The target is a cystatin domain-containing protein from the mayfly Cloeon dipterum, or possibly one domain of it. The site is a helix and the loop that follows it, with a nearby strand and the chain's tail at the edges.

Target sequence: MSRVVCGGAAPARDASDEVQNVCDQVKPRVEQILGASLTQYRALKYRPQTVAGINYFVKVDTGNGNFLHLRIYKNLKGEVELSGLQEGKTELEEIEYFERHLNFD

Starting nanobody: QVQLQESGGGLVQAGGSLRLSCAVSGITISEIPMYWYRQAPGKQRELVAIIRKSGKTRYADSAKGRFTISRDNTKNTVYLQMDNLKPEDTAVYYCNAYYSRKNYWGQGTQVTVSS

Folding the sequences together gives this model.
């Protein structure tokens, strides 16, 4: 898998402090979509995709066996926005590319 | 410019009530969802209440049955009525809007509930 990068996304990597920071910037938006506060919110794995900026596809552990997959866009100015959210993910389910979601409300 | 300004905080005895207000300028609150958050010392900020564009509301479990979010579209103002207050409600309360892909926050208003 690491020798073949389909769709422009790189292979999955362990989340770093920088990836956690990117996730933290969109946390209020994640909570707004879910309608609940998240007391646990730890990035585990991610895949970057180079665009005009970076797309991050991030697996986030929200506790109690619950996982989210986030799509986060960081533009060339460093501004960050949530562009996709998938609920109901399992621990072993791998983070993959998924299409942006334009309207959550 | 979008601005959110909270008021109505203060010191109140346990069991008492407070009404927080959030005056909003630069956006029309009837067209977007509005939120109340709070942050107690040493704790993460938490979502307390939601009022959606439709007027439908949702509350954190800790607030359900005691807090009521509402809005006055003619004054472009959002409210949080807080009844039966408890010491654990002590926090800075923030009004929040998500508009044009950006979160806007007020400066917060302190609520202190004495035992």
């Amino acid at each position: 898998m690491s020798r073949v990068v389909c769709g422009g996304a790189a292979p999955a990597r362990d989340a770093s402090d920088e990836v956690q920071n990117v996730c933290d910037q969109v946390k209020p938006r994640v909570e707004q979509i879910l309608g609940a506060s998240l007391t646990q919110y730890r990035a585990l794995k991610y895949r970057p995709q180079t665009v005009a900026g970076i797309n991050y596809f991030v697996k986030v552990d929200t506790g109690n066996g619950n996982f989210l997959h986030l799509r986060i866009y960081k533009n060339l100015k460093g501004e960050v926005e949530l562009s996709g959210l998938q609920e109901g993910k399992t621990e072993l389910e791998e983070i993959e590319y998924f299409e942006r979601h334009l309207n959550f409300d | 410019q979008v601005q959110l300004q909270e008021s109505g905080g203060g010191l109140v005895q346990a069991g008492g009530s407070l009404r927080l207000s959030c005056a909003v300028s630069g956006i029309t609150i009837s067209e977007i969802p509005m939120y109340w958050y709070r942050q107690a010392p040493g704790k993460q900020r938490e979502l307390v209440a939601i009022i959606r564009k439709s007027g439908k509301t949702r509350y954190a479990d800790s607030a359900k049955g005691r807090f009521t979010i509402s809005r006055d579209n003619t004054k472009n103002t959002v409210y949080l009525q807080m009844d039966n207050l408890k010491p654990e409600d002590t926090a800075v309360y923030y009004c929040n809007a998500y508009y044009s892909r950006k979160n806007y926050w007020g400066q917060g208003t302190q609520v202190t509930v004495s035992s």

Every structure and outcome here is a computed view of the interface, not a laboratory result. Residues are numbered sequentially along each chain rather than by an antibody scheme. Each mutant is built from the current lead, the best design so far, and compared with it.

## Positions 58 and 102

Do R58K and K102R together strengthen or weaken the predicted complex? They strengthen it, and both carry forward. In CDR2, K58 rests against target G35 as the arginine did, and adds a hydrogen bond to its backbone. In CDR3, R102 grazes target E79, where the lysine had no steady partner. Both keep their positive charge, and neither can be credited alone.

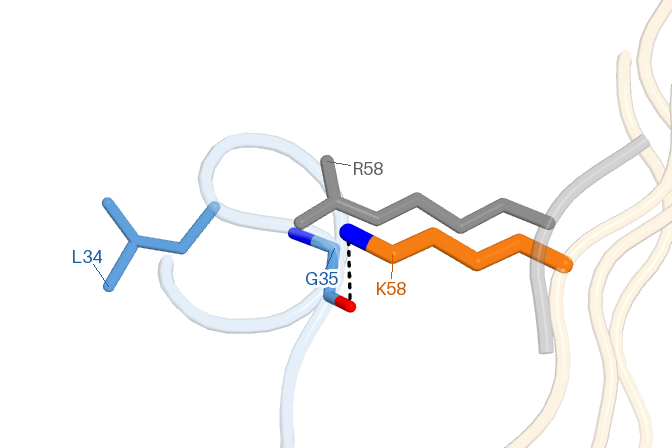
R58K near target L34 and G35, with the old side chain gray, the new one orange and target residues blue. Throughout, dashed lines are the polar contacts of just the one model drawn; the text goes by what most predictions agree on, which may be fewer bonds.

## Position 98

Would we regret ordering Y98N? Probably, since predicted binding gets worse. This CDR3 residue still meets target R29, but a small amide presumably covers the long arginine side chain less well than an aromatic ring does.

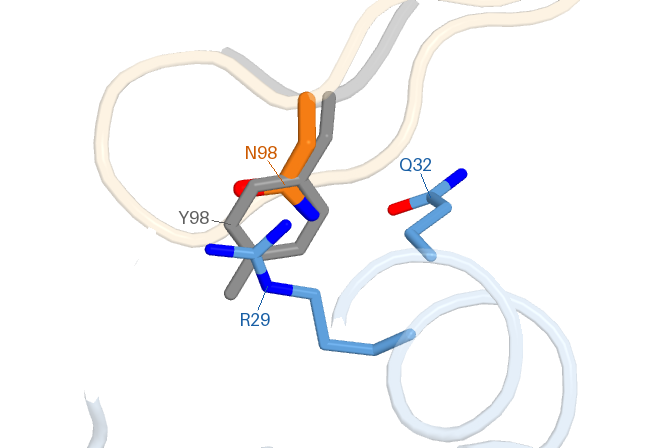
Y98N beside target R29 and Q32.

## Position 50

How does I50P compare with the current lead in predicted affinity? It falls short. I50, in CDR2, lies against target G35, and proline loses that contact. Binder P33 and R52 pick up target F104, evidently without making up the difference.

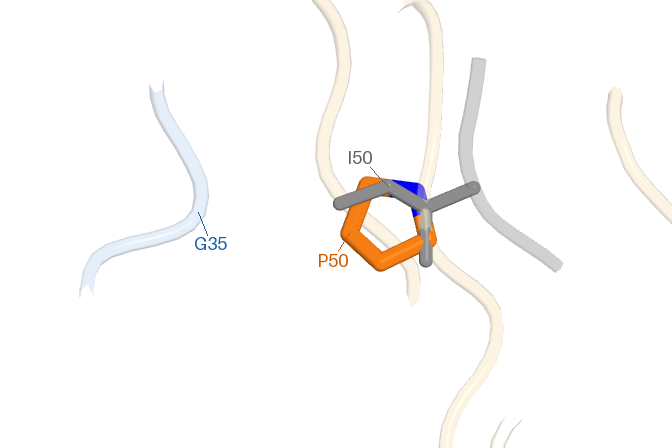
I50P beside target G35.

## Position 96

Would N96L bind less well than the current lead? Yes, far less well in the prediction. N96, in CDR3, hydrogen-bonds to target Q32. Leucine is similar in size but has no polar group to offer, and only brushes that glutamine. Binder K58 also loses its bond to the target backbone.

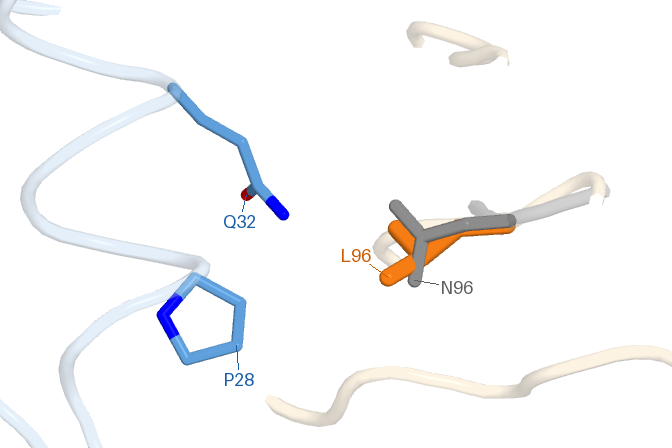
N96L near target P28 and Q32.

## Positions 35 and 98

Do Y35E and Y98R strengthen or weaken the modelled complex? They weaken it greatly. Y35, in CDR1, lay against target Q32, and Y98 against target R29. With both rings replaced by charged groups, the nanobody has no reliable placement, and we cannot divide the blame.

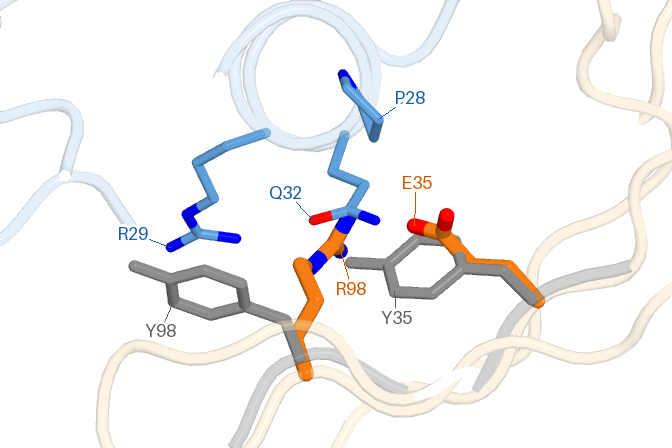
Y35E and Y98R laid onto the earlier design's pose, with target P28, R29 and Q32.

## Position 96 again

Is N96F an order we would regret? Very likely, as predicted binding is far worse. No convincing complex emerges. Phenylalanine cannot reproduce the asparagine's hydrogen bond to target Q32, and its bulk may crowd the spot too.

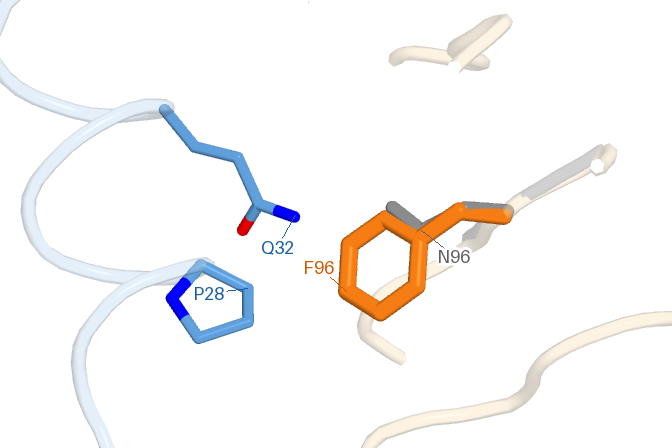
N96F laid onto the earlier design's pose, with target P28 and Q32.

## Positions 98 and 103

How does the mutant with Y98G and N103T compare in expected affinity? It falls far short. Glycine removes the ring that covered target R29, while threonine replaces a second CDR3 amide bonded to target Q32. The binding geometry becomes uncertain, and either mutation could be responsible.

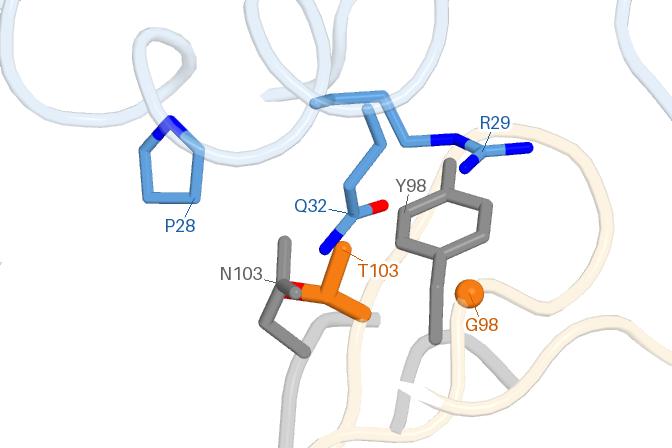
Y98G and N103T near target P28, R29 and Q32.

## Position 35

Would Y35R be expected to bind less well? Yes, much less well. A flexible, charged side chain replaces the flat ring against target Q32, and the nanobody finds no dependable pose. This time the mutation comes alone, so the tyrosine itself appears important.

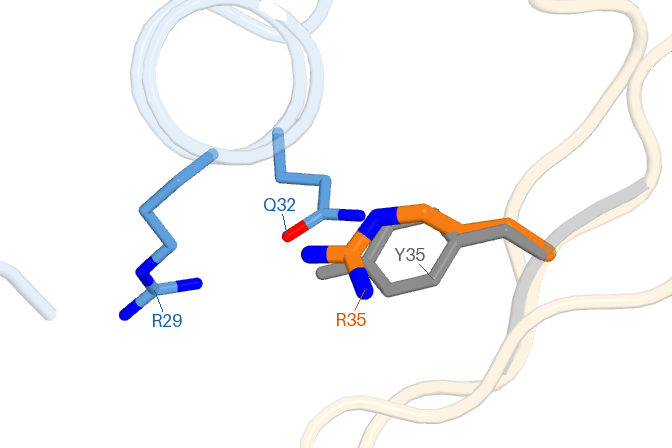
Y35R laid onto the earlier design's pose, with target R29 and Q32.

## Position 33

Does P33G strengthen or weaken the predicted complex? It strengthens it, and joins the current lead. Neither proline nor glycine at this CDR1 position touches the target steadily, so look at the other residues. Binder L47 gains contact with target E31, binder R52 bonds to the backbone of target Q32, and binder K58 moves its backbone bond from target G35 to L34. Glycine may free the loop enough to let the whole face settle differently.

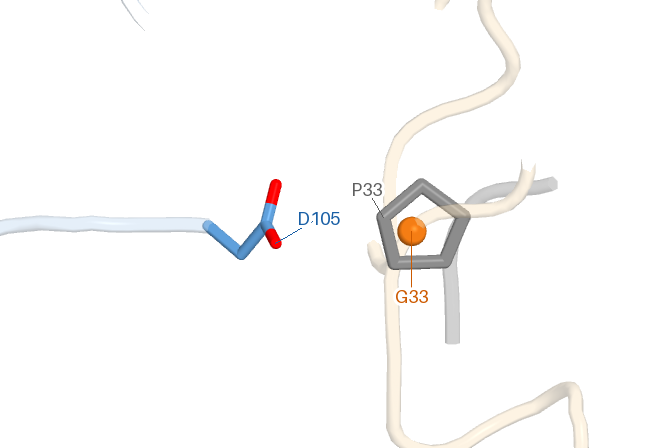
P33G near target D105.

## Position 35 again

Would we regret ordering Y35W? Probably, because computed binding is far worse. In the current lead, Y35 both lies against target Q32 and hydrogen-bonds to target R29. Tryptophan is larger and lacks the hydroxyl, and it yields no trustworthy pose. Being aromatic is apparently not enough here.

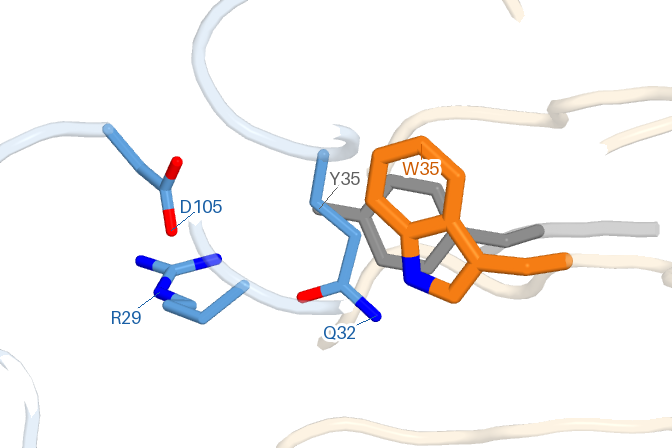
Y35W near target R29, Q32 and D105.

## Positions 33 and 98

How does the mutant with G33S and Y98F compare in predicted affinity? It falls short. Serine makes no steady contact either, and F98 still lies against target R29. Elsewhere, binder Q44 gains a hydrogen bond to target K27, but binder L47 loses its packing on target G35, and binder R101 its packing on target E81. Which mutation causes this shift is unresolved.

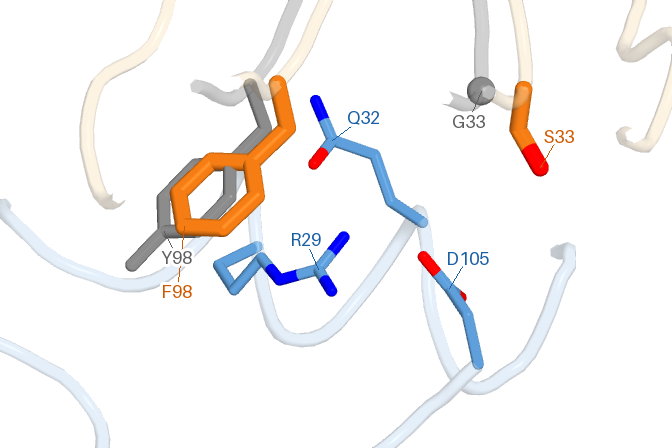
G33S and Y98F near target R29, Q32 and D105.

## Another amide at position 96

Would N96Q bind less well than the current lead? Yes, according to the prediction. The glutamine keeps the hydrogen bond to target Q32, but binder N103 loses its own bond to that residue. One extra methylene seems to upset an arrangement in which two amides share a partner.

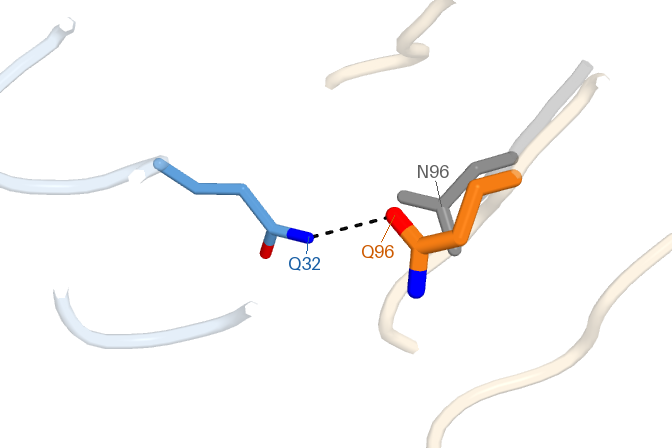
N96Q beside target Q32.

## Position 103

Does N103Q strengthen or weaken the modelled complex? It strengthens it, and we keep it. Glutamine preserves the hydrogen bond to target Q32 and also reaches target P28, while the binder's framework Y37 gains a hydrogen bond to target E31. The same lengthening that hurt at position 96 helps here, probably because it adds packing without displacing a neighbor's bond.

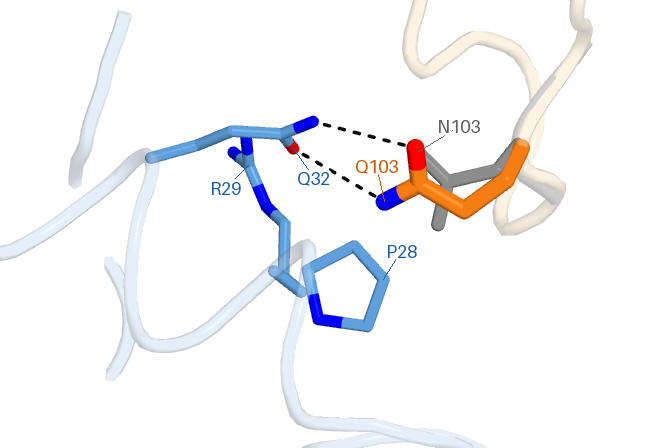
N103Q near target P28, R29 and Q32.

## Position 50 again

Is I50T an order we would regret? Very likely, since expected binding drops sharply. Threonine is branched like isoleucine but smaller and polar, and hardly reaches target G35. Binder R52 gains a bond to the backbone of target I33, while binder Y37 loses its bond to target E31. Both replacements at this position give up packing on the glycine, though the contacts do not clearly explain why threonine costs more than proline.

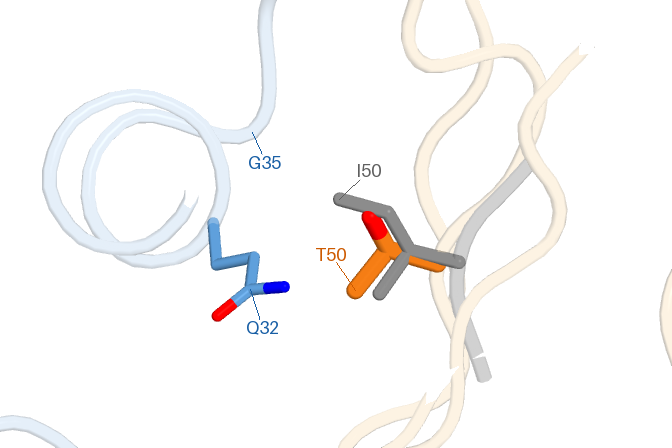
I50T near target Q32 and G35.

## Position 103 again

How does Q103W compare in computed affinity? It falls far below the current lead. Tryptophan spreads over target P28, R29 and Q32, but forfeits the hydrogen bond to Q32. Binder Y37 loses its bonds to target E31 and the P28 backbone, and binder L47 loses target E31, although binder R52 gains a bond to the backbone of target I33. The big ring seems to win local contact at its neighbors' expense.

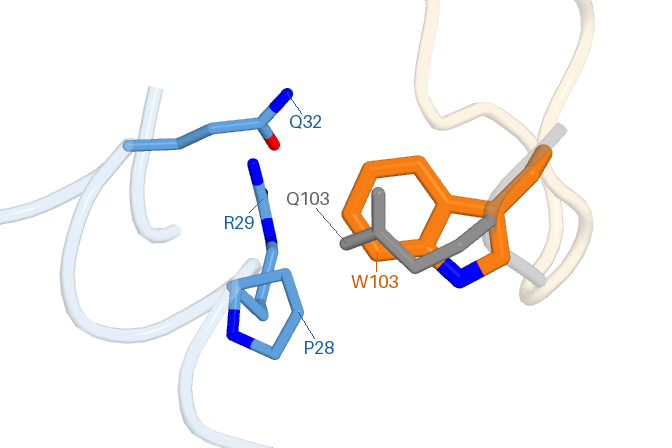
Q103W near target P28, R29 and Q32.

## A charge at position 103

Would Q103D be predicted to bind less well? Yes, far less well. Aspartate still hydrogen-bonds to target Q32, but the packing on target P28 goes, as does the bond from binder Y37 to target E31. Shorter reach probably matters, and the negative charge may also sit poorly near that glutamate.

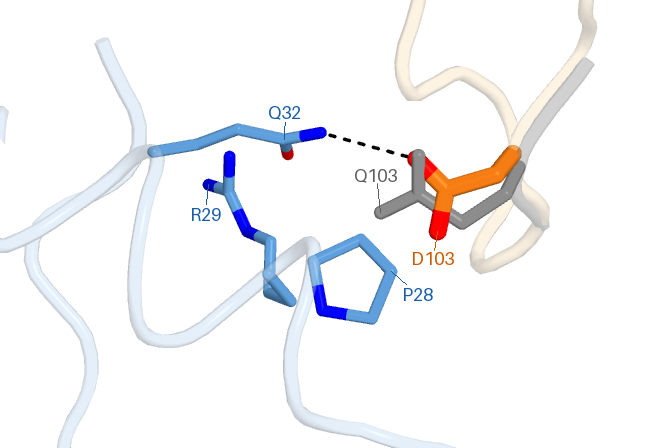
Q103D near target P28, R29 and Q32.

## What this target wants

The best design carries P33G, R58K, K102R and N103Q. It is predicted to bind far better than the starting nanobody, with a confidently modelled interface.

Final sequence: QVQLQESGGGLVQAGGSLRLSCAVSGITISEIGMYWYRQAPGKQRELVAIIRKSGKTKYADSAKGRFTISRDNTKNTVYLQMDNLKPEDTAVYYCNAYYSRRQYWGQGTQVTVSS

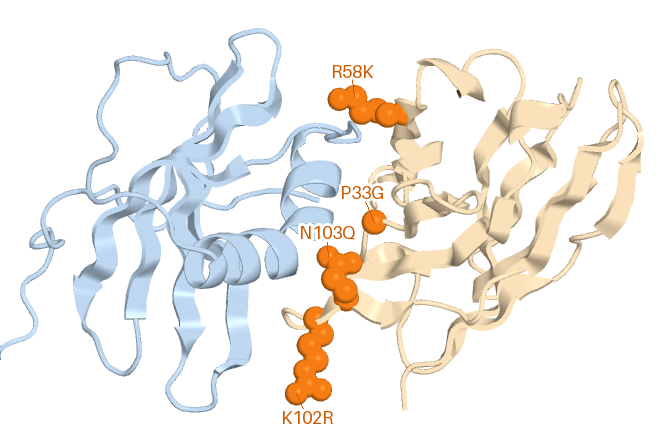
The whole final complex, with the target pale blue, the binder pale orange and the side chains that differ from the start as orange spheres.

The predictions favor a binder organized around target Q32. They want two neutral amides bonded to it, a short asparagine at binder position 96 and a longer glutamine at 103, which also covers target P28. They favor tyrosine at binder position 35, against Q32 and bonded to target D105 in the final model, and at 98, over target R29.

At the target's loop, they favor hydrophobic I50 against G35, whose lack of a side chain allows a close approach. Glycine is preferred to proline at binder position 33, probably for flexibility, and K58 and R102 are supported only as a pair.

Other binder residues complete the modelled interface but were never varied. Y37 bonds to target E31 and the P28 backbone, L47 lies along target E31, G35 and A36, and W105 covers target P28. R52 and R101 form salt bridges with target D105 and E81, respectively.

The predictions argue against hydrophobic or longer side chains at binder position 96, tryptophan or aspartate at 103, arginine or tryptophan at 35, asparagine at 98, and proline or threonine at 50. Above all, they favor side chains that make their own contact while leaving their neighbors' hydrogen bonds intact.